Side-chain variants of a minibinder against an anti-sigma factor antagonist

Target, an anti-sigma factor antagonist from Desulfovibrionaceae: MALNQIDEGGVVILAVDGNLDGEGTQALEEKVLSLLENGTTKLLFDFSGLDYINSSGLRVLVLAYQRLKKNSGLVAICGVKDYIQEVFEVSGYDKIFPLYSSRADALGGL

Starting binder, 75 residues: SPERRARIEAFEREHPEAYSALRALGKFLQYVLALGDEVGPSSPAVDAGYREFLRRFDEVADDVDILFRFFRANN

Folding the sequences together gives this model.
Amino acid sequence: MALNQIDEGGVVILAVDGNLDGEGTQALEEKVLSLLENGTTKLLFDFSGLDYINSSGLRVLVLAYQRLKKNSGLVAICGVKDYIQEVFEVSGYDKIFPLYSSRADALGGL
Amino acid sequence: SPERRARIEAFEREHPEAYSALRALGKFLQYVLALGDEVGPSSPAVDAGYREFLRRFDEVADDVDILFRFFRANN
Repeated sequence: MALNQIDEGGVVILAVDGNLDGEGTQALEEKVLSLLENGTTKLLFDFSGLDYINSSGLRVLVLAYQRLKKNSGLVAICGVKDYIQEVFEVSGYDKIFPLYSSRADALGGL
Repeated sequence: SPERRARIEAFEREHPEAYSALRALGKFLQYVLALGDEVGPSSPAVDAGYREFLRRFDEVADDVDILFRFFRANN
């Protein structure tokens, strides 16, 4: 799992490549908590390189959402592959997280 | 999309208990978020709601894995 931070116009983008499970999930959670501690208010998860996410990875997304809502912040997701989109639709995450097809579309909406 | 909808319907037919559990969990999360919009996201009731969501989520972790394997195989 590779994790890259990009800062764009007041939005922090976390680009995730590979799998969100085990150690990868821990790394993402630590990064999210650090960003929130440093005052981040707009967070975009770019999942265009994401191949797999398990229950622990899904929990990190809820953590980020809860924390940003407490601070009147925003969180969105972009670039999910079709089979991950189906996971989000069955679990109801599509009704919670704004989902965009690309990073550019997401930045336009935040 | 019609194709995505068809695959989701197939999951419901083949794994009805997992489908039902995951849908119920998602509805509970939506309830917690709506409560936060009503009484403020920092209220103790909302914090308790998130803790209960995470507790329920742990109970269905295997169902989440079934979900991922199914859709990965059928895409």

The site was mostly helical. The target presented nonpolar side chains, including L58, V62, V87, V90 and I96, along with basic R59, K69 and K70, acidic D82, E86 and E89, and a loop spanning D51 to N54. Three binder helices faced this surface. All structures and outcomes here were computed rather than measured, with binding predicted from how a model scored the interface. Each trial mutated the best design so far and was compared with it.

1. D37→N was predicted to be neutral. On the binder's second helix, D37 had formed a salt bridge with target K69, whereas the uncharged amide found no lasting partner. Binder D65 gained a hydrogen bond to target Y52. The salt bridge appeared dispensable, but with no improvement, D37 stayed.

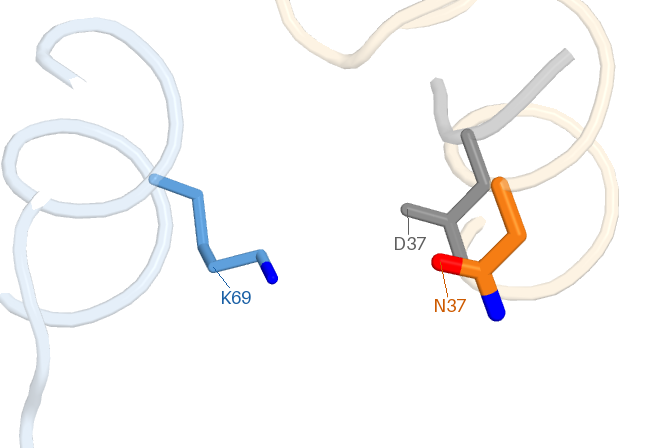
D37→N beside target K69, with the old side chain in gray, the new one in orange and the target's residues in blue. These views use one predicted model apiece and draw its polar contacts as dashes; some don't hold up in repeat predictions, and the text doesn't count them.

2. R7→N scored level with the starting design and was set aside. This first-helix position still touched target E86, with a hydrogen bond replacing the salt bridge, while a few contacts shifted along the binder's third helix. A neutral polar partner seemed sufficient for that carboxylate.

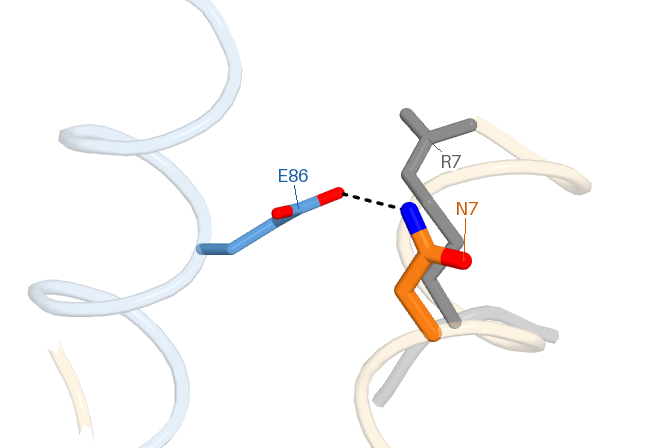
R7→N, shown with target E86.

3. L33→V was predicted to stabilize the complex greatly. Both side chains lay against target Y65 and I96 from the second helix, but with valine present, binder L29 also reached target Y93, and binder Q30 reached target I96. The shorter side chain may have let the helix settle more snugly onto this nonpolar patch. V33 was carried forward.

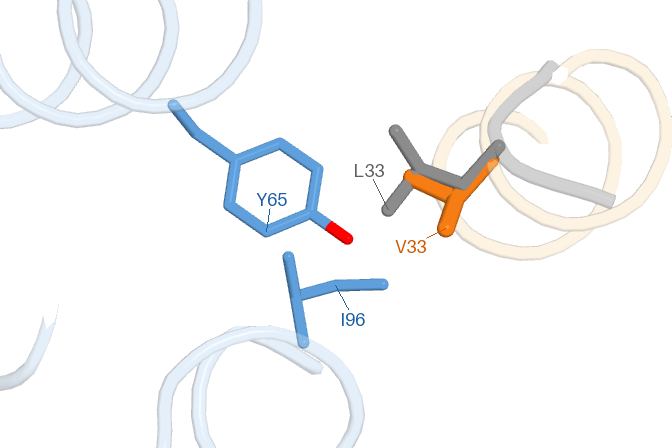
L33→V, shown with target Y65 and I96.

4. D58→K was predicted to be tolerated, without benefit. The third-helix aspartate had paired with target R59; lysine still touched that arginine but brought a like charge close to it. Binder L54 meanwhile gained contact with target V62. Tolerance of a charge reversal suggested that the ion pair contributed little. D58 remained.

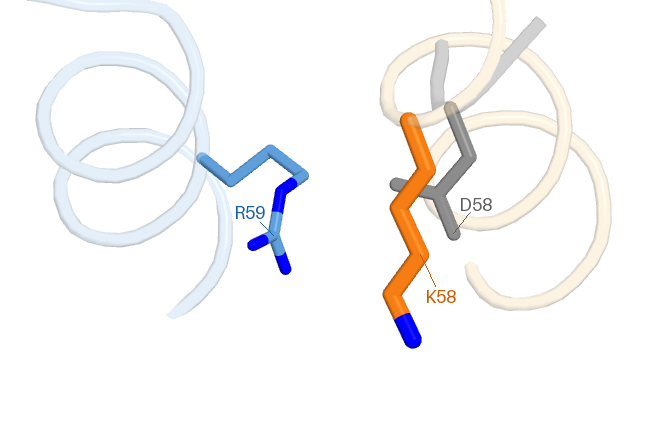
D58→K beside target R59.

5. F71→K scored below the best design so far and was dropped. From the third helix, the ring had covered target Y83, E86 and V90. Lysine kept only E86, now through a salt bridge. Binder R72 also lost target Y83, and binder N75 lost its hydrogen bond to target E86. The new charge pair apparently could not repay the lost packing.

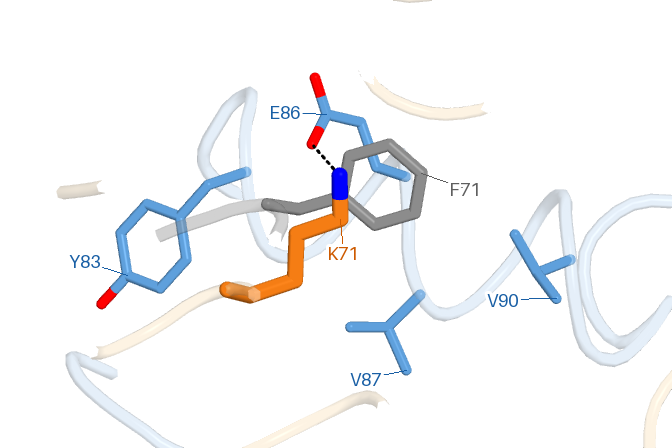
F71→K among target Y83, E86, V87 and V90.

6. Y50→H was predicted to be strongly deleterious. The third-helix tyrosine had rested on target V62 and Q66, whereas histidine touched Y65 and Q66. The smaller, more polar ring probably left V62 poorly covered, and a new hydrogen bond from binder S42 to the backbone of target K70 did not compensate. Y50 was retained.

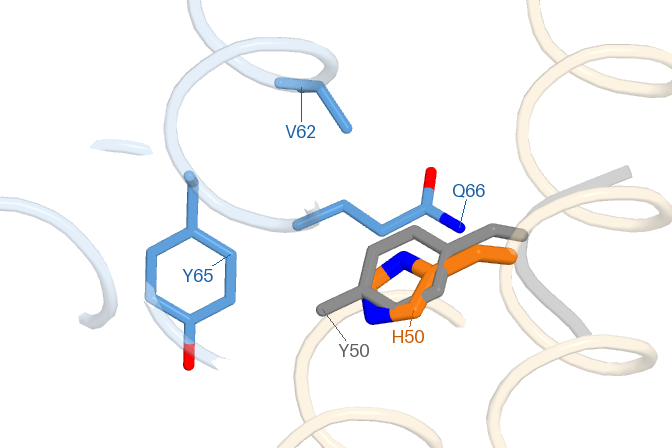
Y50→H, shown with target V62, Y65 and Q66.

7. D47→N/D65→V left predicted binding about unchanged. On the third helix, N47 replaced a salt bridge to target K70 with a hydrogen bond. D65 had only grazed target Y52 and N54, and valine only grazed Y52. Elsewhere, binder V64 gained target N54 and binder L29 lost target Y93. Neither charge appeared essential, and neither mutation was kept.

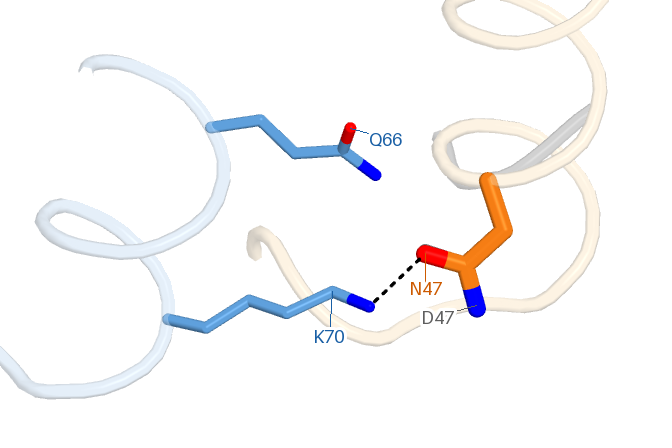
D47→N beside target Q66 and K70.

8. F68→W was predicted to destabilize the complex. The third-helix phenylalanine had touched target Y52, Y83 and V87. Tryptophan kept these, added I53 and I84, and hydrogen-bonded to the I53 backbone, but binder F71 lost target Y83. The bulkier ring may have crowded its neighbors, a reminder that more contacts need not mean a better fit. It was not adopted.

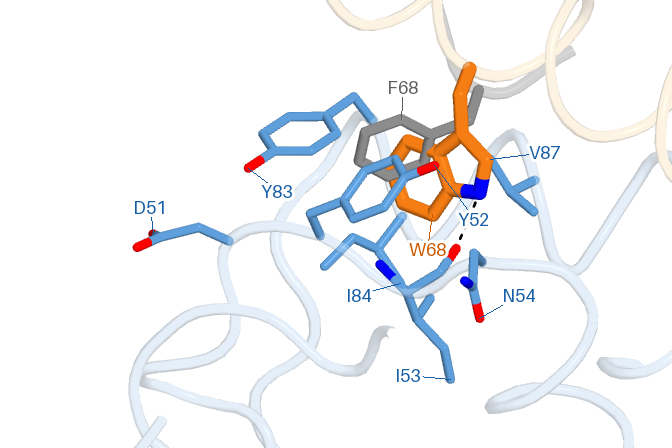
F68→W among target D51, Y52, I53, N54, Y83, I84 and V87.

9. F68→S scored above the best design so far. Serine gave up target Y83 and V87, stayed against Y52 and formed a hydrogen bond to the I53 backbone. Tryptophan had also bonded to that backbone, so the bond alone could not explain the gain. More plausibly, serine satisfied the target loop without bringing bulk to it. S68 joined V33.

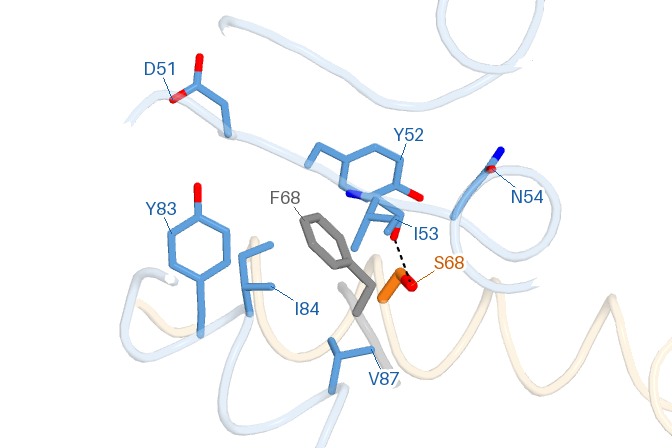
F68→S among target D51, Y52, I53, N54, Y83, I84 and V87.

10. For Y50→F, the prediction was neutral. Phenylalanine preserved the contacts with target V62 and Q66 and added Y65. Read alongside histidine, this suggested that a six-membered aromatic ring reaching V62 mattered much more than the hydroxyl. Tyrosine stayed.

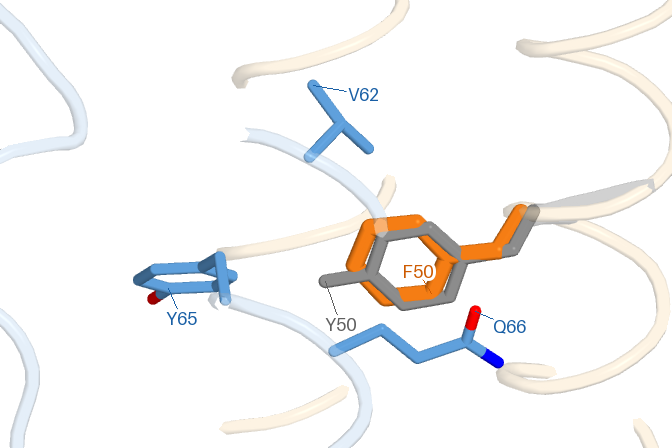
Y50→F, shown with target V62, Y65 and Q66.

11. F53→Y/F71→L scored about the same as the best design so far and was not kept. Third-helix position 53 met target V62 with either ring. L71 held target E86 and V87 but released Y83 and V90, amid small contact changes elsewhere. Leucine may have preserved enough nonpolar packing where lysine had not, although it was not tested alone.

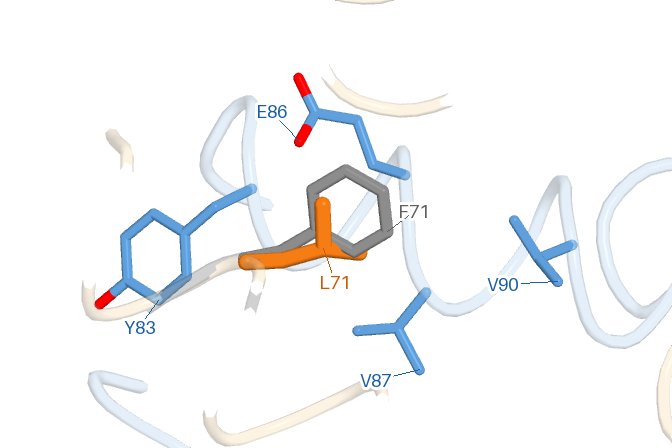
F71→L among target Y83, E86, V87 and V90.

12. R23→K was predicted to be tolerated, with no advantage. From the second helix, arginine had hydrogen-bonded to the backbone of target E89 and V90. Lysine lost both bonds while still leaning on V90, implying that they added little net stability. R23 was left in place.

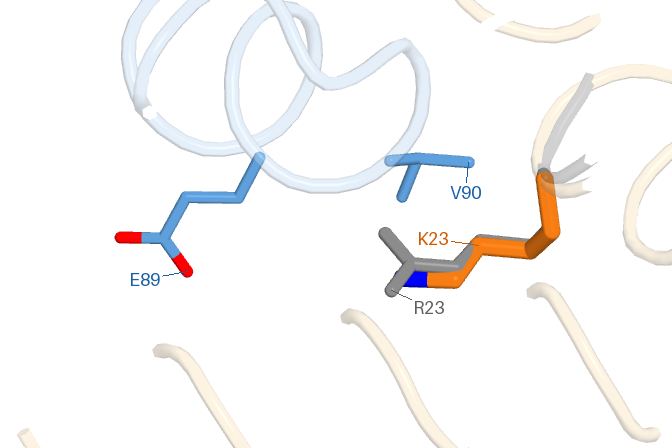
R23→K beside target E89 and V90.

13. P41→A/V64→I made no appreciable difference to the prediction. In a binder loop, P41 had touched target K69 and K70; alanine kept only K69, while binder S42 gained a hydrogen bond to the backbone of target K70. On the third helix, position 64 met target S55 either way, so the extra carbon found no new partner. Neither mutation went forward.

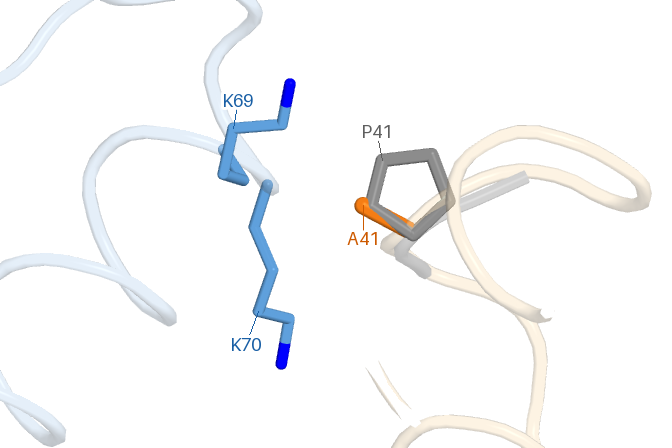
P41→A beside target K69 and K70.

14. L22→Y/L29→F was predicted to be damaging. Both second-helix residues extended their reach. Y22 added target V87 and S91 to the existing V90 contact, hydrogen-bonding to S91 and the V87 backbone. F29 added target Y65 and F97 to V62, Y93 and I96. However, binder I8 and R23 lost their interactions with target E89, and binder Q30 lost target K95. One or both rings may have propped the helix away from the target. Both leucines stayed.

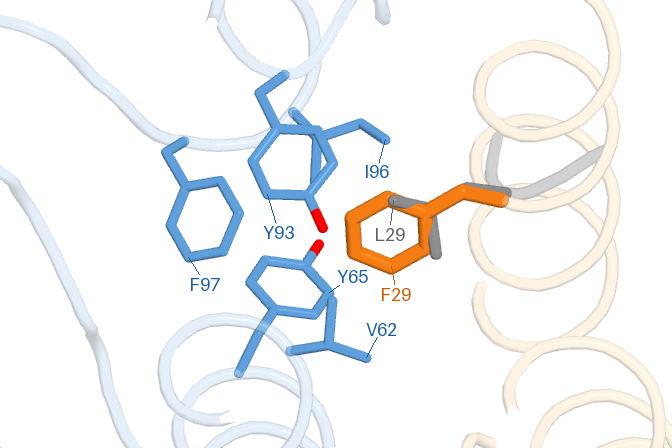
L29→F among target V62, Y65, Y93, I96 and F97.

15. L54→F/L67→A was predicted to be beneficial. On the third helix, L54 had touched only target R59, whereas phenylalanine spread across R59, V62 and L63. L67 had lain against target V87 and V90, while alanine merely brushed V87. Binder L29 also lost target Y93. Wider nonpolar coverage at 54, less crowding at 67, or both could explain the gain. The two mutations were carried forward together.

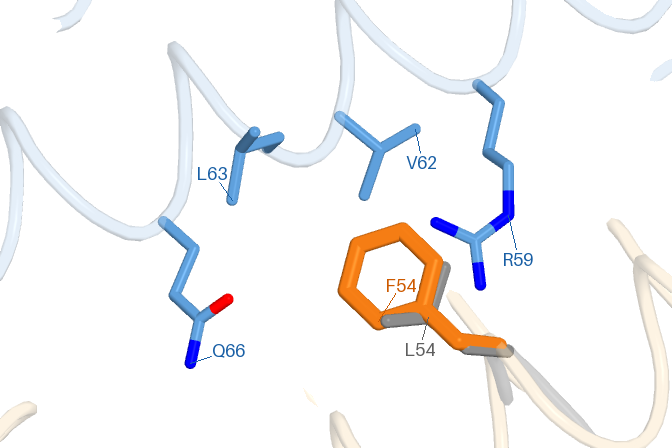
L54→F among target R59, V62, L63 and Q66.

16. R23→V scored on a par with the best design so far and was not adopted. Valine lost the hydrogen bonds to the backbone of target E89 and V90 and scarcely reached V90, while binder L29 regained target Y93. As with lysine, the arginine's bonds appeared expendable.

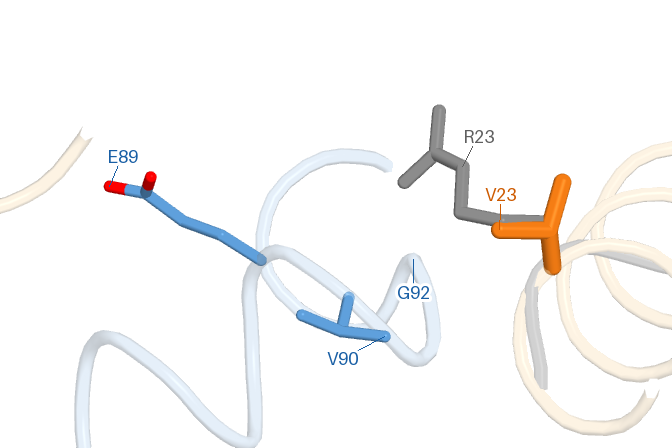
R23→V, shown with target E89, V90 and G92.

The best design overall carried L33→V/L54→F/L67→A/F68→S. It scored far above the start, and its interface was predicted with confidence.

Final binder: SPERRARIEAFEREHPEAYSALRALGKFLQYVVALGDEVGPSSPAVDAGYREFFRRFDEVADDVDIASRFFRANN

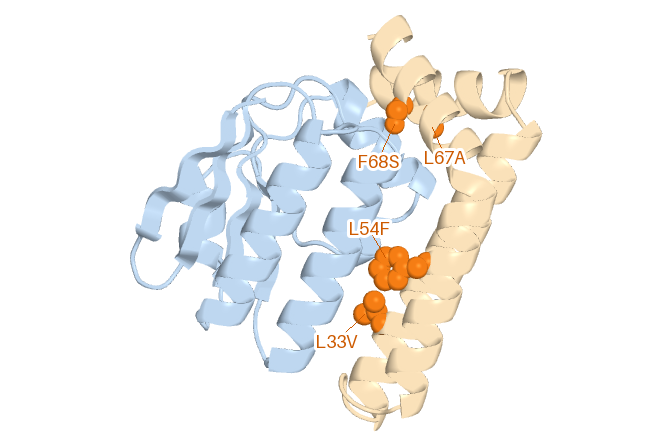
The whole final complex, with the target in pale blue, the binder in pale orange and the side chains that differ from the start as orange spheres.

Against this target, the predictions favored nonpolar side chains sized to their surroundings. The clearest preferences were for valine over leucine at binder position 33, against target Y65 and I96, and for tyrosine or phenylalanine at binder position 50, over target V62 and Q66. Binder position 71 favored a hydrophobic residue near target V87 and V90, while position 68 favored a small hydrogen-bonding residue beside the backbone of target I53. Binder F54, spanning target R59, V62 and L63, was favored in combination with A67.

The salt bridges and hydrogen bonds tested at binder positions 7, 23, 37, 47 and 58 could be altered with little predicted effect. The changes to avoid, according to the predictions, were histidine at 50, lysine at 71, tryptophan at 68, and aromatic rings introduced together at 22 and 29.